# Editing a minibinder against single-stranded DNA-binding protein

The target is single-stranded DNA-binding protein from Vibrionaceae.

Target sequence: MTKLIIEIFKENESIDTRTIPANEKRGELKLYSQVAYAHLGGKFPVETSIGLEEGQPAYIAGKYELHQSSFQVGNYDRLEFSRKIVLVPLGKDF

Starting binder: SVREAEEQMEAMMRDASEVEREFAAPFFDRFRRYAASGDDQRAMATALGFMMQLNRVRDELRKLQ

Modelled complex:
């Protein structure tokens, strides 16, 4: 696979919120995501989840690729995802 | 592959805190169900979603401690 294409459909333009409860030593952790679909080489794209930061606007419907800042070199020189995943629209539309 | 993805998910969770395990649990549950049914594409997509979010979760936890 040479590139990963992520697709957002109109019905998934909303942000999902998940809360992990606070404990005695920390406040609650709120996590934000959108349902998306990954094109993994099969006939149809398959459901995945894209994390967002608090206050980040939802991605609008369309096809995206990961911006290069979404990757970092991890342990044992493995490519891994960075703290912030950034999707950029495929090509120029207009 | 699905086996390589499972090994990487497990390796990423070595020495994980309880909060990280709570974050991960639904991803591992979905991944294992898809893998057991032979739905490799959905298993891989589930693993992808997990991997794309874990380092942010860890960074947010660091800030809260």
């Amino acid at each position: 696979m040479t590139k990963l294409i992520i697709e957002i459909f109109k019905e998934n333009e909303s942000i999902d919120t998940r809360t992990i409860p606070a404990n005695e030593k920390r406040g609650e952790l709120k996590l934000y995501s959108q349902v998306a679909y990954a094109h993994l080489g099969g006939k149809f794209p398959v459901e995945t989840s894209i994390g967002l930061e608090e206050g980040q606007p939802a991605y609008i419907a369309g096809k995206y690729e990961l911006h290069q800042s979404s990757f970092q070199v991890g342990n044992y020189d493995r490519l891994e995802f960075s703290r912030k995943i950034v999707l950029v629209p495929l090509g120029k539309d207009f | 592959s699905v086996r390589e993805a499972e090994e990487q998910m497990e390796a990423m969770m070595r020495d994980a805190s309880e909060v990280e395990r709570e974050f991960a649990a639904p991803f591992f549950d979905r991944f294992r169900r898809y893998a057991a049914s032979g739905d490799d594409q959905r298993a891989m997509a589930t693993a992808l979603g997990f991997m794309m979010q874990l380092n942010r979760v860890r960074d947010e936890l660091r800030k809260l401690q």

All structures and binding effects here are computed rather than measured, and may be mistaken.

## Round 1

Problem: The binder takes methionine in place of Leu48, which reaches from helix 3 to target Leu4 and Phe81. Does this compromise predicted binding?

Solution: Yes, predicted binding suffers, and the starting design remains the incumbent, the best so far. The variant has no reliable modelled position on the target. Leucine's branched shape may fit this hydrophobic patch better than a longer, flexible chain.

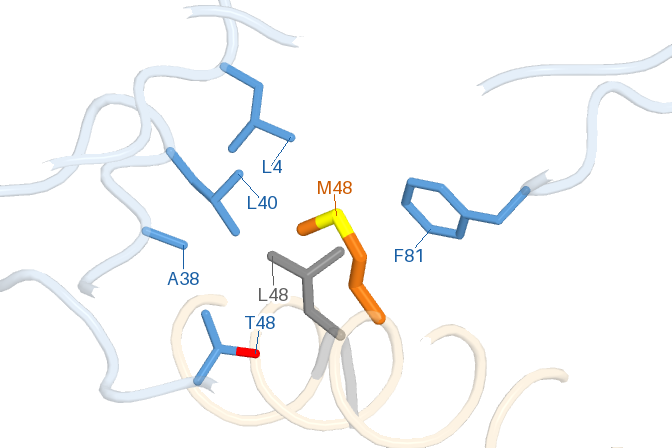
Methionine in place of Leu48 near target Leu4 and Phe81, with the old side chain gray, the new one orange and target residues blue. Dashes in these pictures mark polar contacts in a single prediction; the text goes by what most predictions agree on, which may be fewer bonds.

## Round 2

Problem: Binder Asn55, in helix 3, hydrogen-bonds to the backbone of target Phe81 and rests against target Arg83. What is the net effect of proline in its place?

Solution: A net gain in predicted binding, making this the incumbent. Proline gives up the hydrogen bond but lies against target Phe81, Ser82 and Arg83. Although proline often strains helices, the fit of its ring may outweigh that cost.

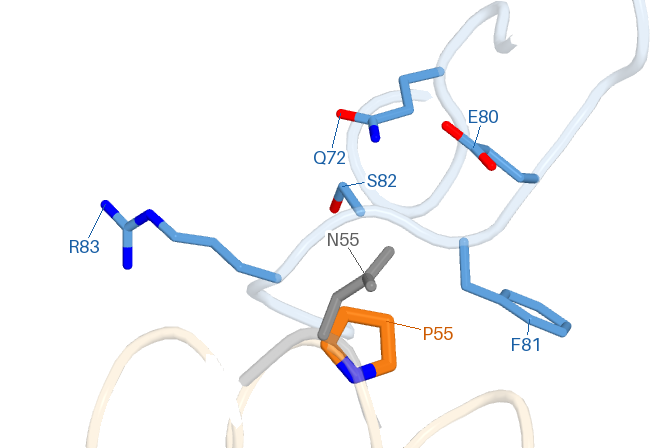
Proline in place of Asn55, with target Phe81, Ser82 and Arg83.

## Round 3

Problem: Binder Ala45, in helix 3, touches target Val46 and makes a backbone hydrogen bond to target Thr48. Explain what valine in its place does.

Solution: It greatly impairs predicted binding and is dropped. No dependable bound arrangement emerges. Valine branches close to the backbone, so it may crowd the target strand.

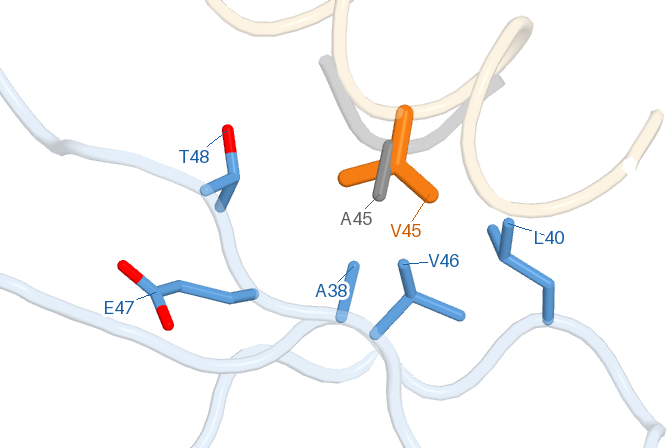
Valine in place of Ala45, with target Val46 and Thr48.

## Round 4

Problem: Binder Leu48 contacts target Leu4 and Phe81. Should proline in its place be carried forward?

Solution: No; it is predicted to undermine binding severely. The complex is too uncertain for its contacts to be read. Proline probably distorts this part of helix 3 while removing leucine's hydrophobic reach.

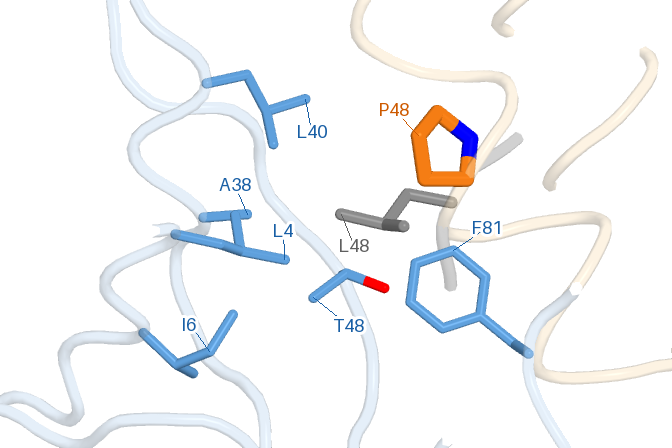
Proline in place of Leu48, with target Leu4, Leu40 and Phe81.

## Round 5

Problem: The binder takes tyrosine in place of Ala45, which meets target Val46 and Thr48. Is predicted affinity left intact?

Solution: No, computed affinity drops sharply, and the incumbent stays. The variant cannot be placed with confidence. An aromatic ring is likely too large where the helix approaches the target so closely.

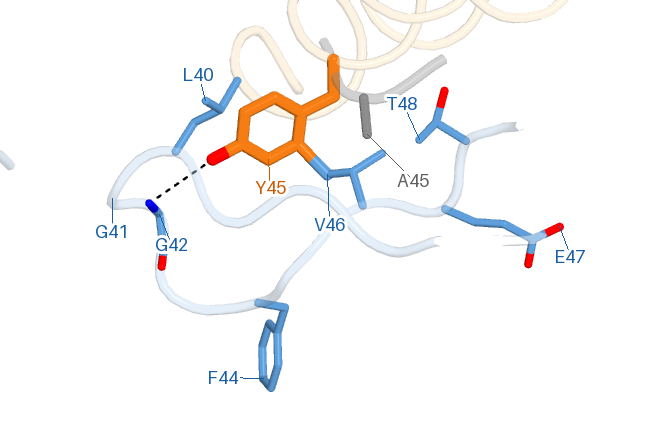
Tyrosine in place of Ala45, with target Leu40, Val46 and Thr48.

## Round 6

Problem: Now glycine goes in place of binder Ala45, beside target Val46 and Thr48. By your best estimate, does this strengthen, weaken or preserve binding?

Solution: It strengthens binding, by this prediction, and joins Pro55 in the incumbent. The Val46 contact goes, while the backbone hydrogen bond to target Thr48 remains. Having no side chain may let the helix settle more comfortably against the strand.

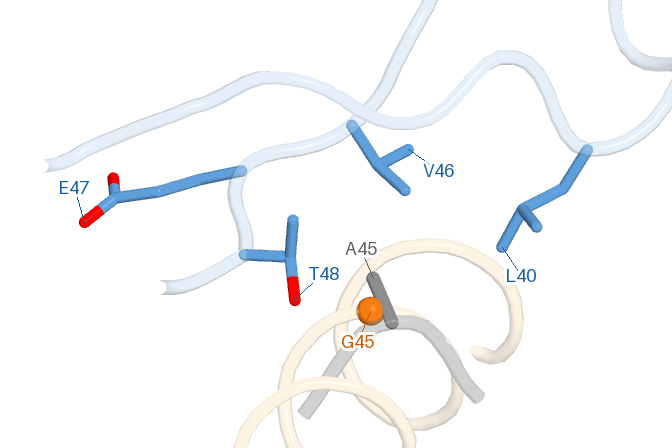
Glycine in place of Ala45, with target Val46 and Thr48.

## Round 7

Problem: Binder Gln53, in helix 3, hydrogen-bonds to target Ser49, including its backbone, and touches target Gly51. Tell me if glutamate in its place compromises predicted binding.

Solution: No, predicted binding is about the same, and the incumbent keeps glutamine. Glutamate still bonds to Ser49 and touches Gly51, but loses the bond to the serine's backbone. Binder Arg56 gains a salt bridge with the target's own Glu53, which may offset that loss.

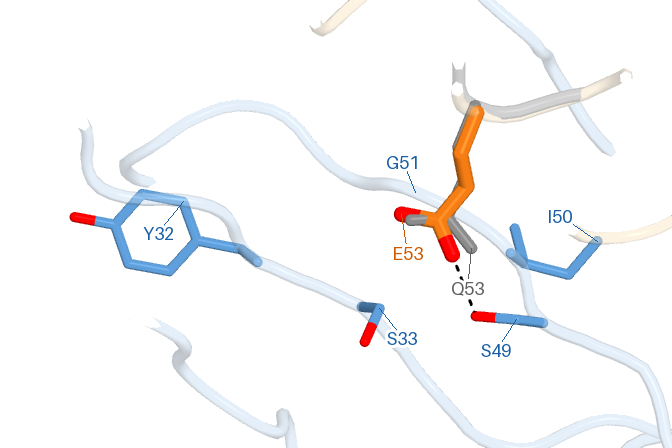
Glutamate in place of Gln53, with target Ser49 and Gly51.

## Round 8

Problem: The binder takes alanine in place of Val19, a helix 2 residue against target Ile20 and Arg26, and glutamate in place of Gln53, which meets target Ser49 and Gly51. What is the net effect?

Solution: A net gain in modelled binding; both edits enter the incumbent. Ala19 only grazes its partners, and binder Glu53 holds Ser49 and Gly51. Binder Glu18 gains a hydrogen bond to target Asn23 and a salt bridge with target Arg26, while binder Glu22 settles against Ile20. Since glutamate alone changes little, alanine probably matters, alone or jointly, perhaps by making room for the target loop.

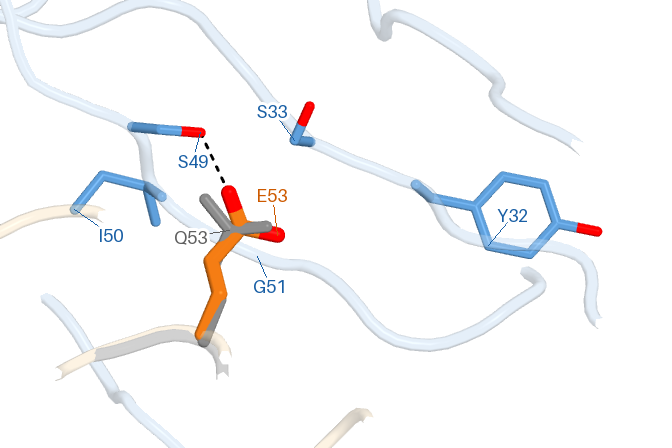
Glutamate in place of Gln53, with target Ser33, Ser49 and Gly51.

## Round 9

Problem: Binder Gly45 makes a backbone hydrogen bond to target Thr48. Explain what asparagine in its place does.

Solution: It severely impairs predicted binding, so glycine stays. No trustworthy complex is obtained. Together with valine and tyrosine, this suggests that space is the constraint, whatever the polarity.

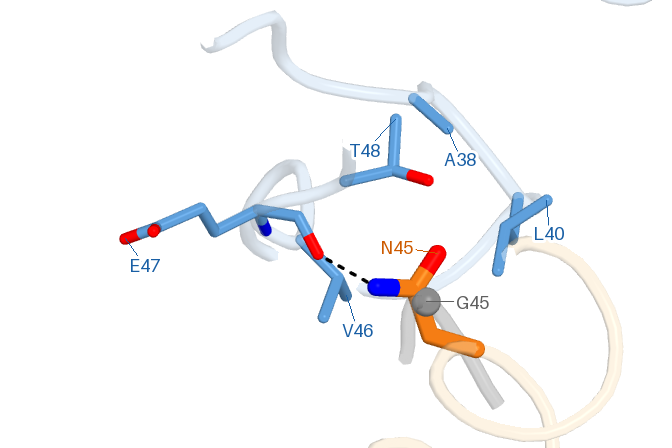
Asparagine in place of Gly45, with target Val46 and Thr48.

## Round 10

Problem: The binder takes isoleucine in place of both Ala19, which grazes target Ile20 and Arg26, and Leu48, which contacts target Leu4 and Phe81. Should the pair go forward?

Solution: No; it is expected to undermine binding greatly. Ile19 presses against target Ile20, Arg26 and Leu29, and binder Glu18 loses its bonds to Asn23 and Arg26. Ile48 trades leucine's partners for target Leu40. Loop crowding, a poorer hydrophobic fit or both could be responsible.

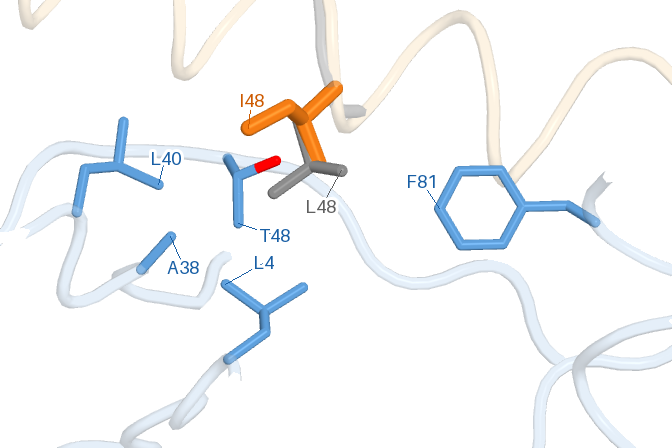
Isoleucine in place of Leu48, with target Leu4, Leu40 and Phe81.

## Round 11

Problem: Binder Pro26, in helix 2, leans on target Arg18. Does glutamine in its place leave predicted affinity intact?

Solution: Yes, predicted affinity is roughly unchanged, and the incumbent keeps proline. Glutamine hardly reaches Arg18, suggesting that this side-chain contact contributes little.

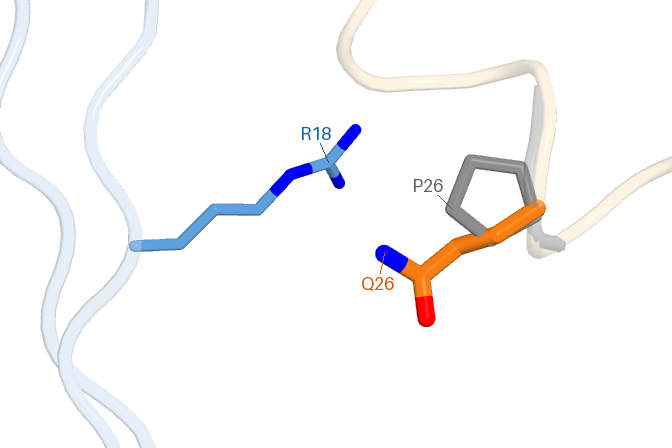
Glutamine in place of Pro26, with target Arg18.

## Round 12

Problem: In helix 3, phenylalanine goes in place of Met52, which nestles among target Ile50, Phe81 and Ile85, and aspartate in place of Pro55, now against target Phe81 and Arg83. Would you estimate stronger, weaker or preserved binding?

Solution: Much weaker, by this prediction; neither edit is kept. Phe52 meets target Ile6, Ile50 and Ile85 but misses Phe81, as binder Leu48 now does. Asp55 only brushes Phe81 and Arg83. Looser packing around Phe81 is a plausible cause, though neither edit is isolated.

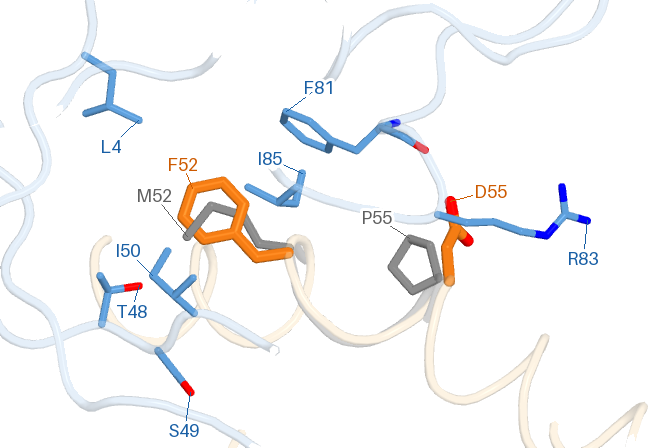
Phenylalanine in place of Met52 and aspartate in place of Pro55, with target Ile50, Phe81, Arg83 and Ile85.

## Round 13

Problem: Binder Val57, in helix 3, touches target Leu31. Tell me if phenylalanine in its place compromises predicted binding.

Solution: Yes, modelled binding is weaker, and valine stays. The ring reaches target Ile20, Leu29 and Leu31, and binder Ala19 closes on target Arg26. However, binder Phe27 leaves target Ser49, and binder Pro55 leaves target Phe81. The added bulk may pry other parts of the interface apart.

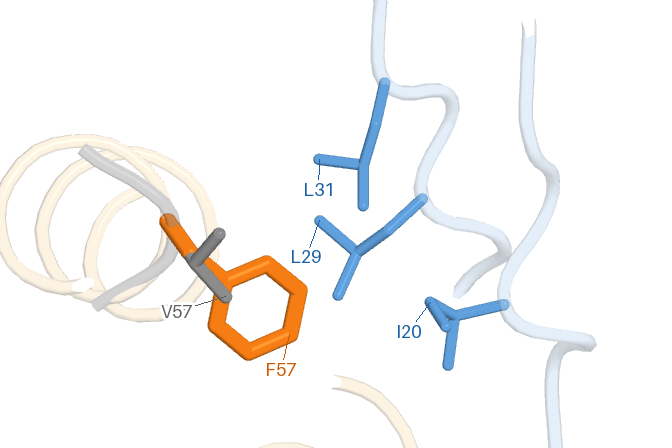
Phenylalanine in place of Val57, with target Ile20, Leu29 and Leu31.

## Round 14

Problem: Helix 3 takes lysine in place of Pro55, which contacts target Phe81 and Arg83, and histidine in place of Leu61, which contacts target Leu29. What is the net effect?

Solution: A large net loss in predicted binding, so the incumbent stands. The binder shifts, and neither new residue keeps a stable target contact. Binder Glu18 loses target Asn23 and Arg26, and binder Glu22 loses its backbone bond to target Arg18. Lysine may repel Arg83, and histidine may suit Leu29 poorly, but their effects cannot be separated.

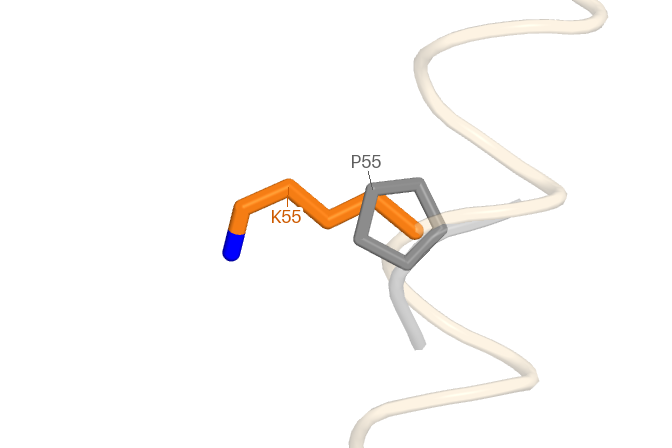
Lysine in place of Pro55, with the old binder overlaid on the new pose and no target residue near enough to draw.

## Round 15

Problem: The binder takes isoleucine in place of Ala19, which skims target Ile20 and Arg26, and tyrosine in place of Val57, which touches target Leu31. Explain what the pair does.

Solution: It greatly impairs computed binding and is set aside. Ile19 lies against Ile20 and Arg26, and Tyr57 against target Leu29 and Leu31. Binder Glu18 again loses its loop bonds, and binder Glu22 loses Ile20. Bulk at either position may hold helix 2 away from its partners.

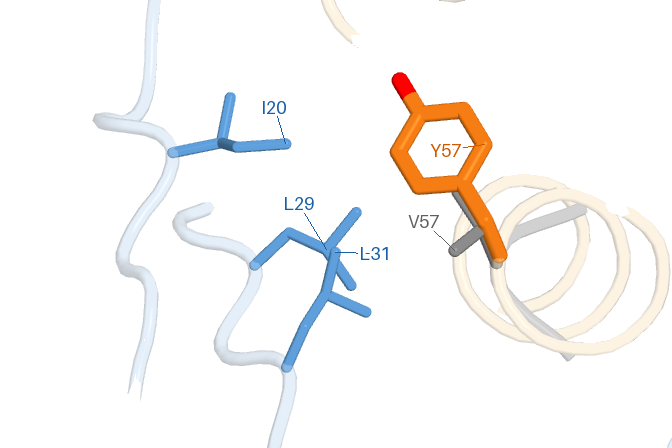
Tyrosine in place of Val57, with target Ile20, Leu29 and Leu31.

## Round 16

Problem: Histidine goes in place of Phe27, a helix 2 residue against target Ser49, and serine in place of binder Pro55, against target Phe81 and Arg83. Should these edits go forward?

Solution: No; they are predicted to undermine binding severely. His27 scarcely meets Ser49. Ser55 touches Arg83 and hydrogen-bonds to the Phe81 backbone, as the original asparagine does. Lost nonpolar packing at either site may explain the result.

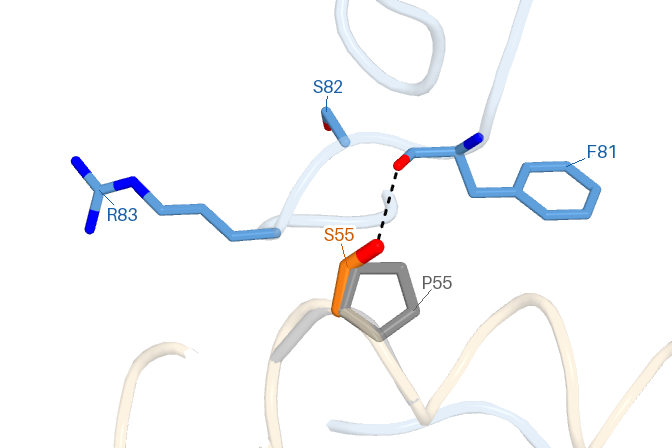
Serine in place of Pro55, with target Phe81, Ser82 and Arg83.

## Round 17

Problem: Binder Met52 sits among target Ile50, Phe81 and Ile85. Does tryptophan in its place leave predicted affinity intact?

Solution: No, predicted affinity falls steeply, and methionine stays. Tryptophan keeps those partners and adds target Leu4, Ile6 and Leu66. Binder Glu53, Glu60 and Leu61 also gain contacts, but binder Glu18 loses target Asn23 and Arg26, and binder Glu22 loses target Ile20. The large ring may reseat the binder at the expense of helix 2.

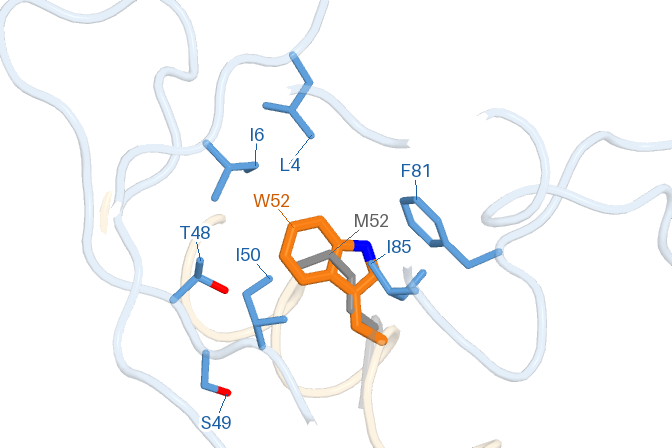
Tryptophan in place of Met52, with target Leu4, Ile6, Ile50, Phe81 and Ile85.

## Round 18

Problem: Binder Phe23, in helix 2, rests on target Leu31 and makes a backbone hydrogen bond to target Arg18. By your estimate, does serine in its place strengthen, weaken or preserve binding?

Solution: It weakens binding greatly, by this prediction, and is not kept. Serine retains the backbone bond but touches target Ile20 instead of Leu31. Binder Glu22 loses its backbone bond to Arg18, binder Pro26 leaves Arg18, and binder Glu53 trades its bond to target Ser49 for an Arg18 salt bridge. New contacts from binder Ala19 and Arg56 apparently do not compensate, suggesting that the ring anchors this region.

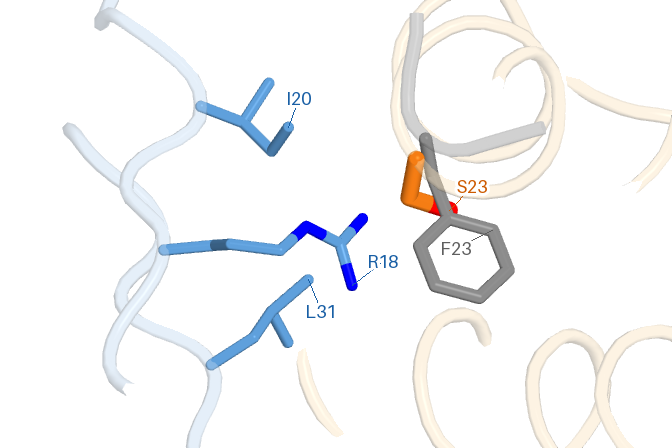
Serine in place of Phe23, with target Arg18, Ile20 and Leu31.

## The final design

The overall best is the incumbent from round 8: SVREAEEQMEAMMRDASEAEREFAAPFFDRFRRYAASGDDQRAMGTALGFMMELPRVRDELRKLQ

It carries alanine in place of Val19, glycine in place of Ala45, glutamate in place of Gln53 and proline in place of Asn55. Its predicted binding is far better than the starting design's, and its interface is modelled with confidence.

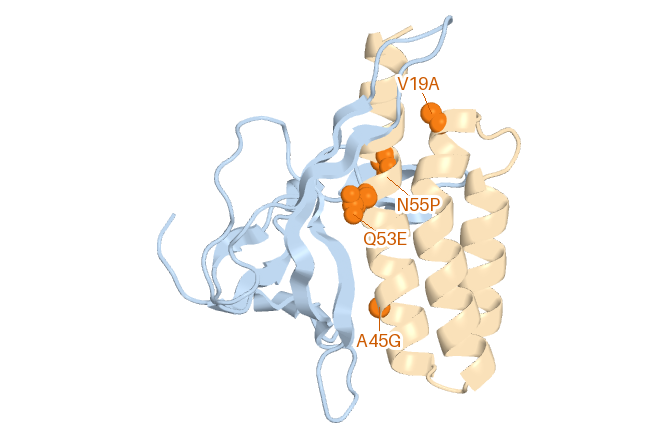
The final complex, with the target pale blue, the binder pale orange and side chains that differ from the start as orange spheres.

## What this target wants

The predictions favor a close approach of helix 3 to the target strand, with binder Gly45 and Gly49 making backbone hydrogen bonds to target Thr48. At position 45, glycine fares best, and everything tried that is larger than alanine fares far worse.

Around target Phe81, they favor nonpolar residues of particular shapes: binder Leu48, Met52 and Pro55. At target Leu31, they favor aromatic Phe23 and compact Val57. In the final model, binder Leu61 and Leu64 also cover target Leu29, and binder Arg30 and Asp59 form salt bridges with target Glu47 and Arg83, respectively, though no single edit tests these.

Near the target's Asn23 and Arg26, small binder Ala19 appears preferable, probably because it lets binder Glu18 reach the loop. Binder position 26 tolerates glutamine, and position 53 accepts glutamine or glutamate.

The predictions argue against proline at binder position 48, serine at 23, and aromatic rings at 52 or 57, where extra local contacts come with losses elsewhere in the interface.